The starting design was a 64-residue helical minibinder that lay against a RidA family protein from Halomonadaceae, using its first two helices and the loop after them.

Target sequence: MPNYLNDPTLNQPLFPGSHIVLDDHYAFISGLTVMDIPGGETVLGDIHEETRWVMRRLVKILEYAGCDIADTVRVDIHLTNLDNAQQVDAVYAEFFNHTRYPARTCTESSRLYDGSHVEITLMARRPQKVKDHEDDANGEQSDR

Starting design: SAFKEHIQQLLEHYLPMAKKKVGDDKKAALDYIAREAKEDFGGAPDYKPISKELLKAVKEWYAQ

Folding the sequences together gives this model.
């Protein structure tokens, strides 16, 4: 049965949705805008900053979900103006290994929820763990 | 209260992450959580009361 989670570091959802849904294999992250982030209204309208704030927070949301940004396999980007795509892409690219970009769609929407100009949605593949070995690559054993 | 419930949710979010990242040391956990809360809420007008009550809750958790 999937696990439905909200990230307590984000603003409460104003709509029927979960920030994170986990099944056995994937983490599904709701579309994020700066208006989901405490203080994000201060950068509203600055496309470079909206993108950077969203991407930095998506990295943290993935960590909370037990994933890394490198585990991302699918990204959907919604912009209110595709003329901004180069500016968005310049910031976006900083977060990925250039030889392993996720599958991606970028589209134009006439409006986004809450008046934002950039919305980014991720899907990540969850790391598979052996039950009796739960540490990362550093050789430590966790009891979780 | 809504605020108290929010602080409890933040505690439950940050403590497991701190354990994973810096281990079980109280000082290391407090430093980690303070830094992460500043990154997460530092732009919000209610950052100071959130940070204060969250770190208080962390200290109380380690005192048990």
């Amino acid at each position: 049965m999937p696990n439905y989670l909200n990230d307590p570091t984000l603003n409460q959802p104003l709509f029927p949705g979960s920030h994170i849904v986990l099944d056995d294999h994937y983490a599904f992250i709701s579309g994020l805008t700066v208006m989901d982030i405490p203080g994000g209204e201060t950068v509203l309208g600055d496309i470079h900053e909206e993108t950077r704030w969203v991407m930095r927070r998506l990295v943290k949301i993935l960590e909370y979900a037990g994933c890394d940004i490198a585990d991302t396999v699918r990204v959907d980007i919604h912009l209110t103006n595709l003329d901004n795509a180069q500016q968005v892409d310049a910031v976006y690219a900083e977060f990925f290994n250039h030889t392993r970009y996720p599958a991606r769609t970028c589209t134009e929407s006439s409006r986004l929820y809450d008046g934002s100009h950039v919305e980014i949605t991720l899907m990540a593949r969850r790391p598979q763990k052996v039950k009796d070995h739960e540490d990362d690559a550093n050789g430590e054993q966790s009891d979780r | 209260s809504a605020f108290k419930e929010h602080i409890q949710q933040l505690l439950e979010h940050y403590l497991p992450m701190a354990k994973k990242k810096v281990g079980d040391d109280k000082k290391a956990a407090l430093d980690y959580i303070a830094r992460e809360a500043k990154e997460d809420f530092g732009g919000a007008p209610d950052y100071k009361p959130i940070s204060k009550e969250l770190l208080k809750a962390v200290k109380e958790w380690y005192a048990q």

All structures and binding outcomes described here came from computation, and none was measured.

On binder helix 1, H6 hydrogen-bonded to the backbone of target P8, while Q9, L10, H13 and Y14 gathered around the target loop carrying P8 and T9. Binder M17 and K21 met E63 on a target helix. From binder helix 2, E36, E39 and D40 formed salt bridges with target K60, and binder F41 and A44 rested against target P38. This design was the first reference, and a mutant replaced the reference only by outscoring it.

The first mutant, A44Y, enlarged the loop alanine that touched target P38. It came out far behind in the prediction. The tyrosine still met that proline, but binder E39 no longer lay against target K60, suggesting that the bulk disturbed the neighbouring helix.

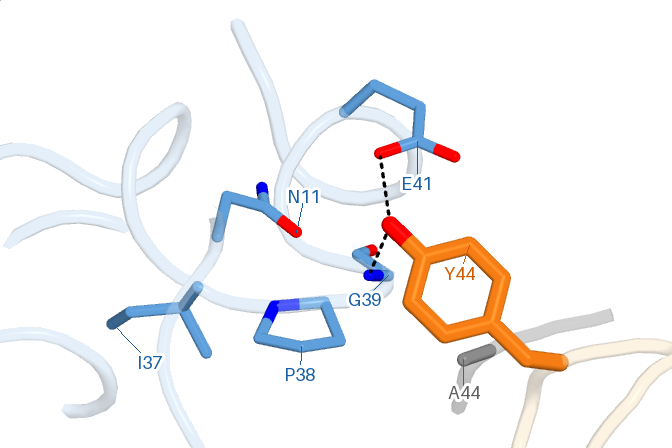
A44Y near target P38, G39 and E41, with the old side chain gray, the new one orange and target residues blue. The close-ups each come from a single predicted structure, whose polar contacts are dashed; a bond that most other predictions lack is treated as absent in the text.

A44F put a ring without the hydroxyl at the same position beside target P38. Computed binding went down. The phenylalanine kept the proline contact, so the contacts alone did not explain the drop, though space there may have been tight.

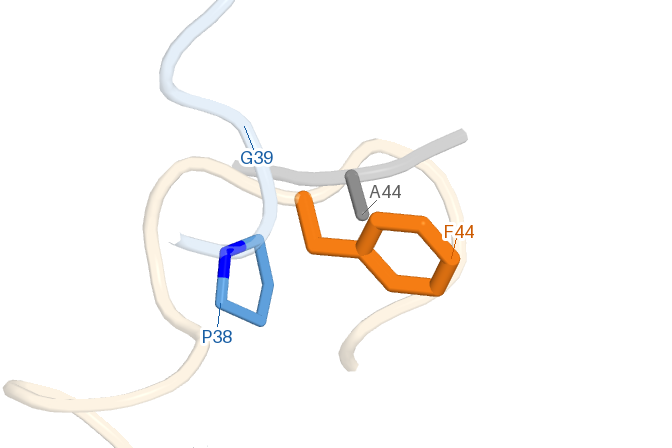
A44F beside target P38 and G39.

D40S shortened the helix 2 aspartate that touched target T9 and R57 and paired with target K60. The score was about level, and the reference stayed. Serine retained the T9 contact and a backbone hydrogen bond to R57, but gave up the salt bridge and the R57 packing, while binder E39 lost its packing against K60. That salt bridge appeared dispensable.

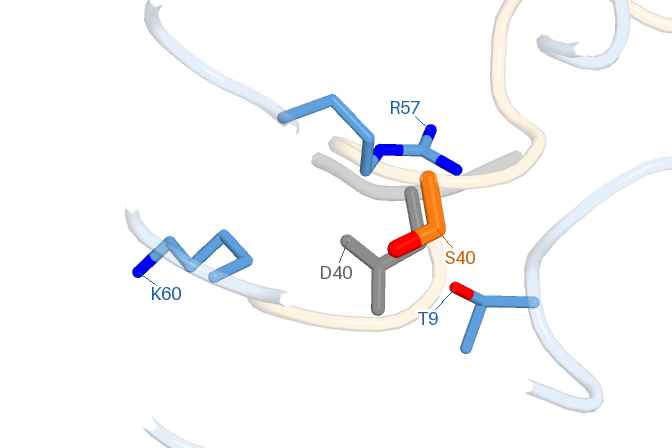
D40S with target T9, R57 and K60.

In helix 1, Y14S removed an aromatic ring that leaned on target T9. This mutant was far inferior by the score and could not be placed reliably on the target. The ring probably supplied packing that a serine was too small to provide.

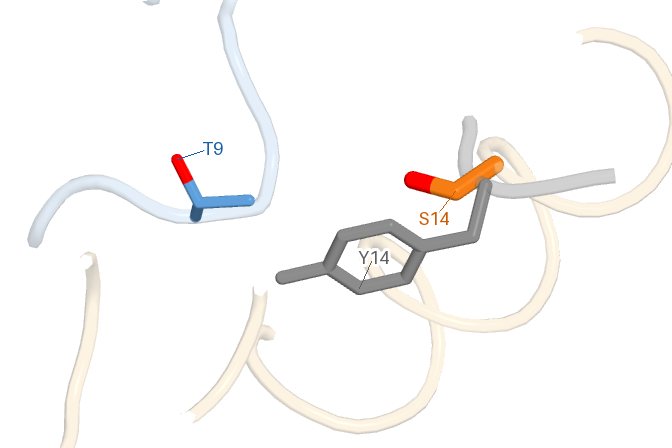
Y14S near target T9, laid onto the reference pose.

E36K reversed the charge of a helix 2 glutamate paired with target K60. The result was expected to be a weaker binder. The new lysine found no stable partner, and binder K21 and A44 lost their contacts with target E63 and P38, respectively. Repulsion between the two lysines was a likely cause.

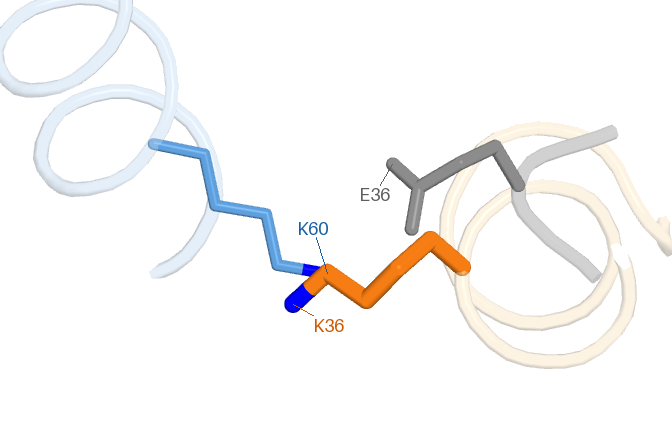
E36K and target K60.

F41Y added a hydroxyl to the helix 2 ring that spanned target T9 and P38. It fell behind in the prediction. The tyrosine held only P38, and binder A44 slipped off that proline. A polar tip may have fitted poorly between the two target loops.

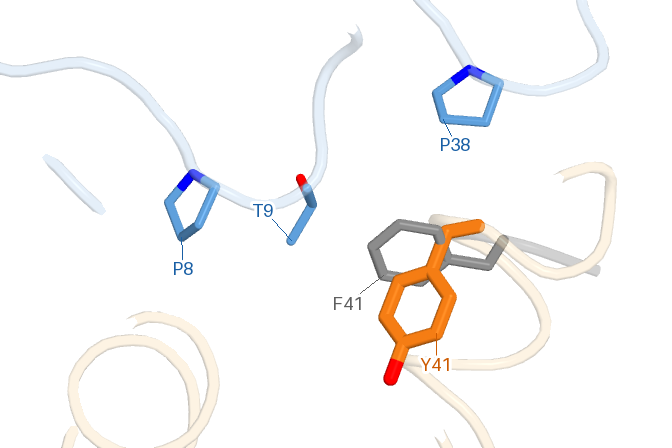
F41Y with target P8, T9 and P38.

F41H exchanged the same phenylalanine, between target T9 and P38, for a smaller, more polar ring. Computed binding went down sharply, and the model settled on no clear arrangement of the complex. The site seemed to need a hydrophobic surface.

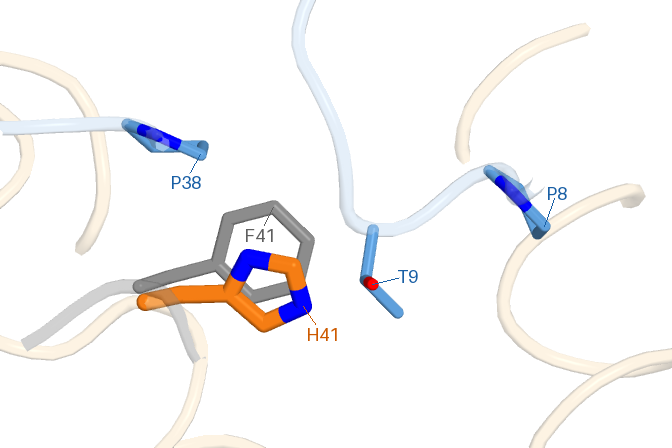
F41H overlaid on the reference pose, near target P8, T9 and P38.

K19G changed a helix 1 lysine that had no lasting contact with the target. The mutant came out far behind in the prediction, with its placement uncertain. Lost contacts could not account for this, but glycine favours flexible backbones and may have destabilised a helix carrying much of the interface.

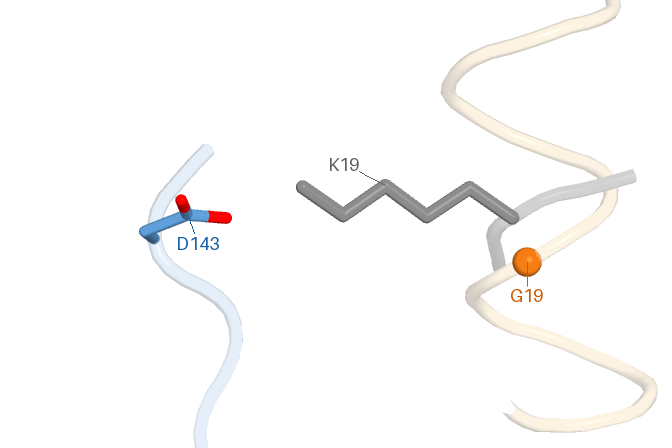
K19G laid onto the reference pose, with target D143.

D40Y placed a large aromatic where the aspartate met target T9, R57 and K60. By the score it was greatly inferior, and no dependable binding mode emerged. Since serine had been tolerated, crowding was a likelier explanation than the missing charge.

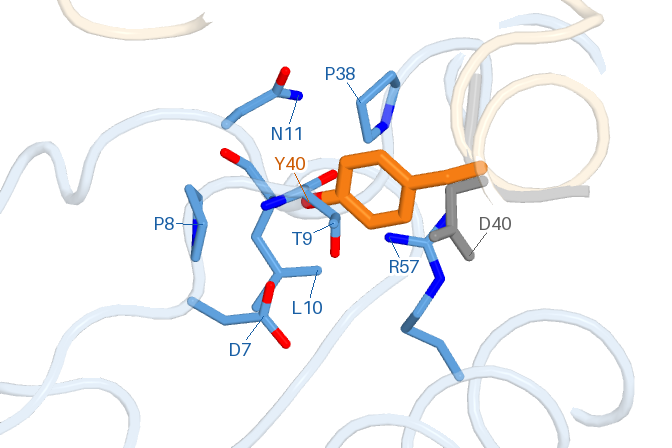
D40Y on the reference pose, among target residues including T9, P38 and R57.

G43A added a methyl group to a loop glycine that only grazed target P38 and G39. Computed binding went up. The alanine nestled against target G39 and W53, probably filling a small gap, and it may also have stiffened the loop. This mutant became the reference, and G43A was carried forward.

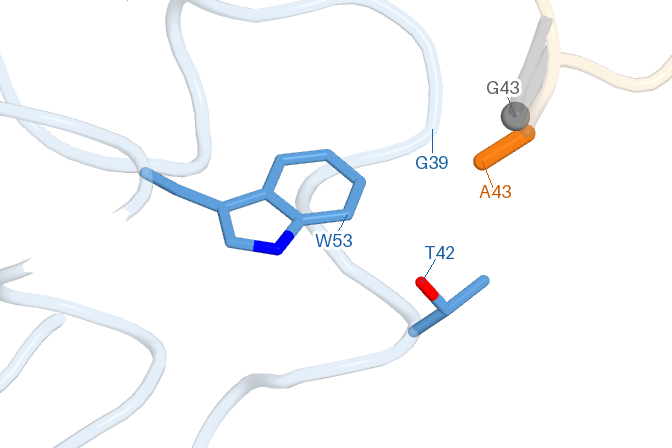
G43A with target G39, T42 and W53.

P16F replaced a helix 1 proline that made no consistent target contact. The mutant came out ahead in the prediction. The phenylalanine lay against target Y64, binder M17 now reached that tyrosine too, and binder K20 hydrogen-bonded to the backbone of target E63. Both aromatic packing and the removal of a helix-distorting proline could have helped, and this mutation did not separate them. The reference was now G43A+P16F.

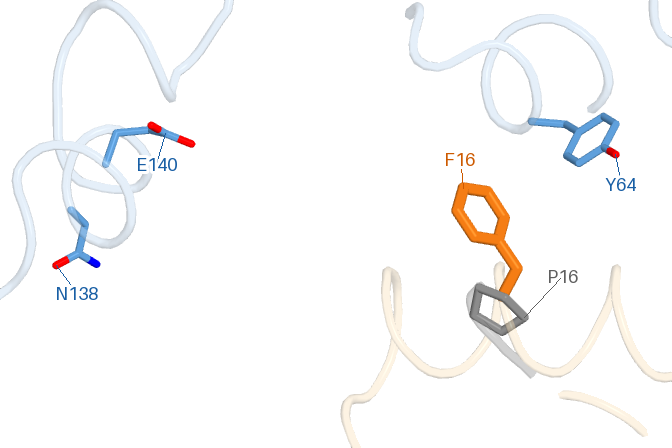
P16F with target Y64, N138 and E140.

E39D shortened a helix 2 glutamate that lay along target K60 and paired with its charge. Predicted binding hardly moved, and the mutation was not kept. The aspartate formed salt bridges with target R56 and K60 but lost the packing, which looked like an even trade.

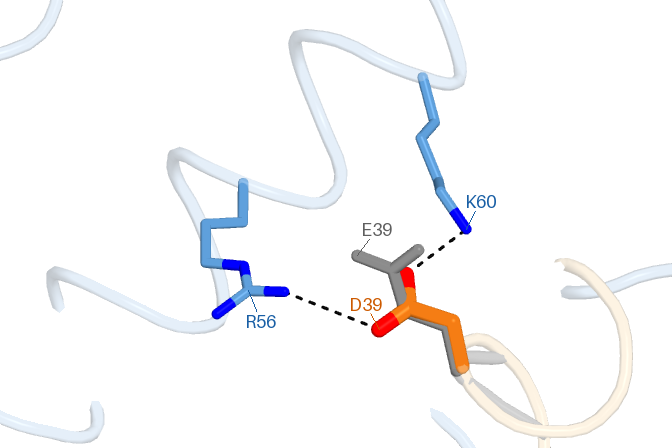
E39D beside target R56 and K60.

L10K put a charge in place of the helix 1 leucine that covered target P8 and T9. This was expected to be a much weaker binder, and its position on the target was unresolved. Burying a lysine without a countercharge is costly, which probably explained the result.

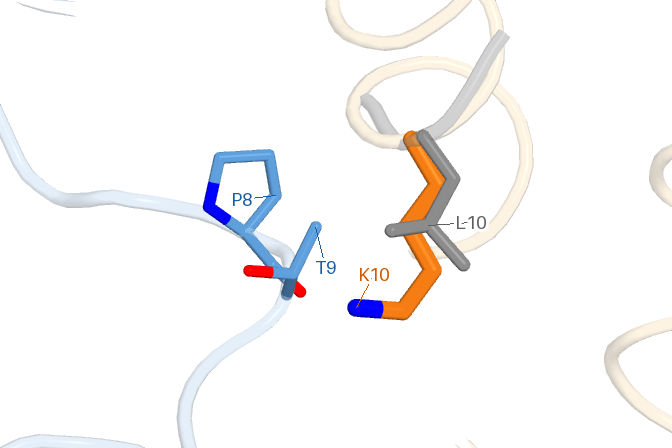
L10K superimposed on the reference pose, near target P8 and T9.

S51H altered a serine on helix 3, away from the interface. It was neither superior nor inferior by the score, so the reference stood. The histidine also made no stable target contact, and although binder E39 lost its packing against target K60, that seemed to matter little.

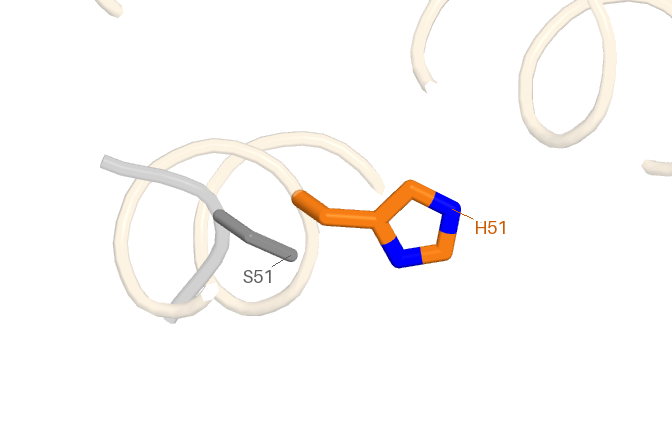
S51H, with no target residue close enough to be drawn.

M17A trimmed the helix 1 methionine that reached target E63 and Y64. Computed binding went down. Alanine held neither residue, and the contacts of binder F16 with Y64 and binder K20 with E63 also disappeared. The long side chain apparently supported that whole patch.

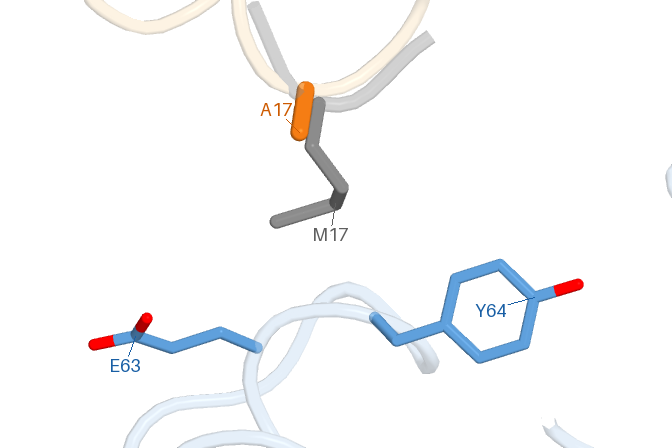
M17A with target E63 and Y64.

A44H brought a polar ring to the loop position where alanine touched target P38. It ended far behind in the prediction. The histidine left the proline and merely brushed target E41 and T42. Together with the tyrosine and phenylalanine mutants, this suggested that the position suited a small side chain.

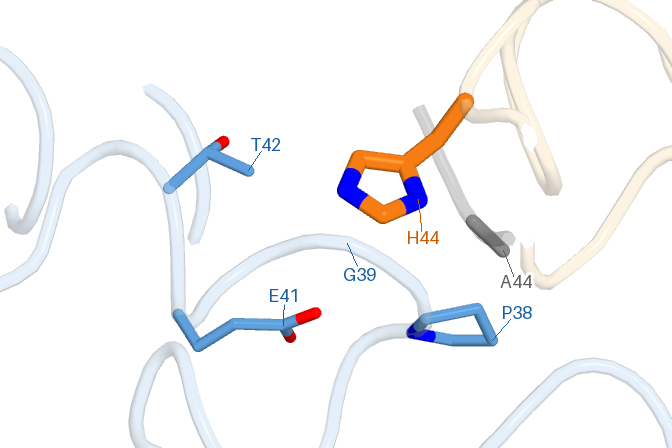
A44H near target P38, G39, E41 and T42.

H13Y swapped one ring for another where helix 1 contacted target P8, T9 and Y64. Computed binding was essentially unchanged, and the reference kept its histidine. Tyrosine touched the same residues, so a flat ring may have mattered more than its particular polar groups.

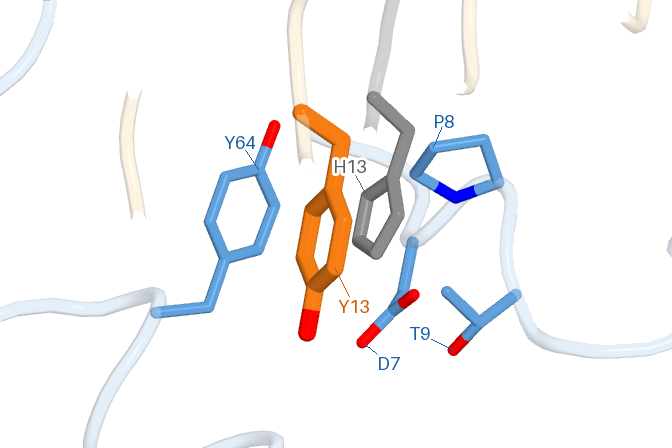
H13Y among target D7, P8, T9 and Y64.

D40A removed the carboxylate of an aspartate that, in this reference, touched target T9 and formed salt bridges with target R57 and K60. The mutant was far inferior by the score and yielded no trustworthy docking. The contrast with serine suggested a need for a small polar group, although serine had been tested on the earlier reference.

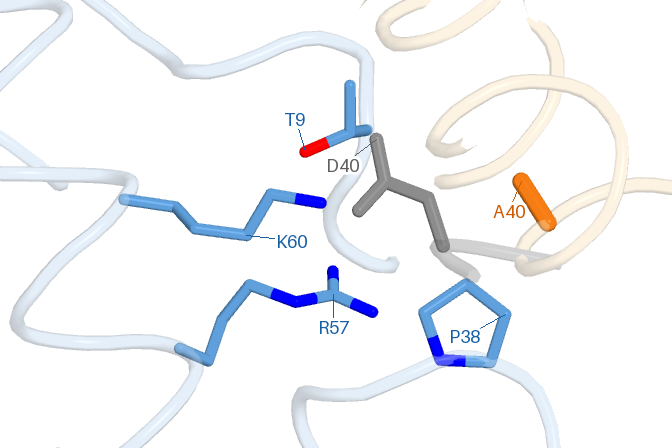
D40A laid onto the reference pose, with target T9, P38, R57 and K60.

F41W enlarged the ring lying between target T9 and P38. It was expected to bind more weakly. Tryptophan preserved both contacts, which left the decline without an obvious cause. With tyrosine and histidine also behind, phenylalanine seemed the closest match in size and polarity.

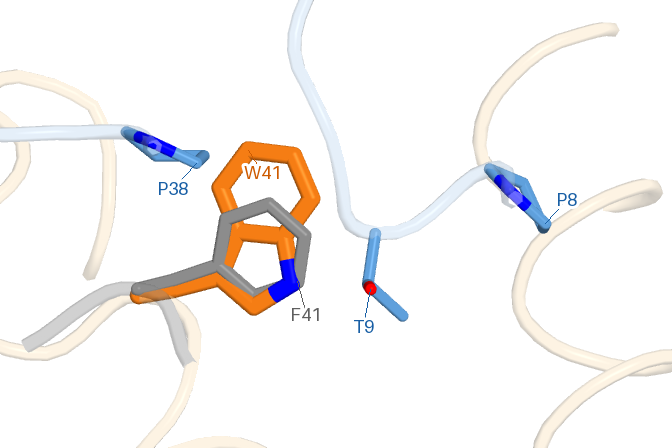
F41W beside target P8, T9 and P38.

The best design overall was G43A+P16F, which came out far ahead of the start in the prediction and had a confidently modelled interface.

Final design: SAFKEHIQQLLEHYLFMAKKKVGDDKKAALDYIAREAKEDFGAAPDYKPISKELLKAVKEWYAQ

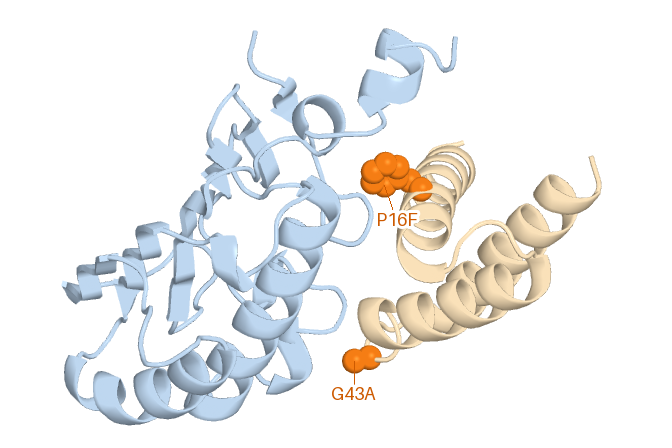
The final complex, with the target pale blue, the binder pale orange and the changed side chains, F16 and A43, as orange spheres.

Taken together, the predictions favoured a binder that covered the target's P8 and T9 loop with hydrophobic and aromatic side chains: leucine at binder position 10, histidine or tyrosine at 13, tyrosine at 14 and phenylalanine at 41, which also reached target P38. Binder F16 and M17 extended that surface over target Y64, while binder K20 and K21 engaged target E63. Opposite target R57 and K60, the preferred binder face was acidic, with glutamate at 36, either acid at 39, and a small polar residue, aspartate or serine, at 40. In the binder loop, alanines at 43 and 44 fitted against target W53 and P38, respectively.

The changes to avoid in the binder, by these predictions, were rings at 44, tyrosine or alanine at 40, a larger or more polar ring at 41, positive charge at 10 or 36, and short side chains at 14 or 17. Helix 1 also scored better without proline at 16 or glycine at 19, suggesting that a residue could matter through the shape of the helix even when it did not touch the target.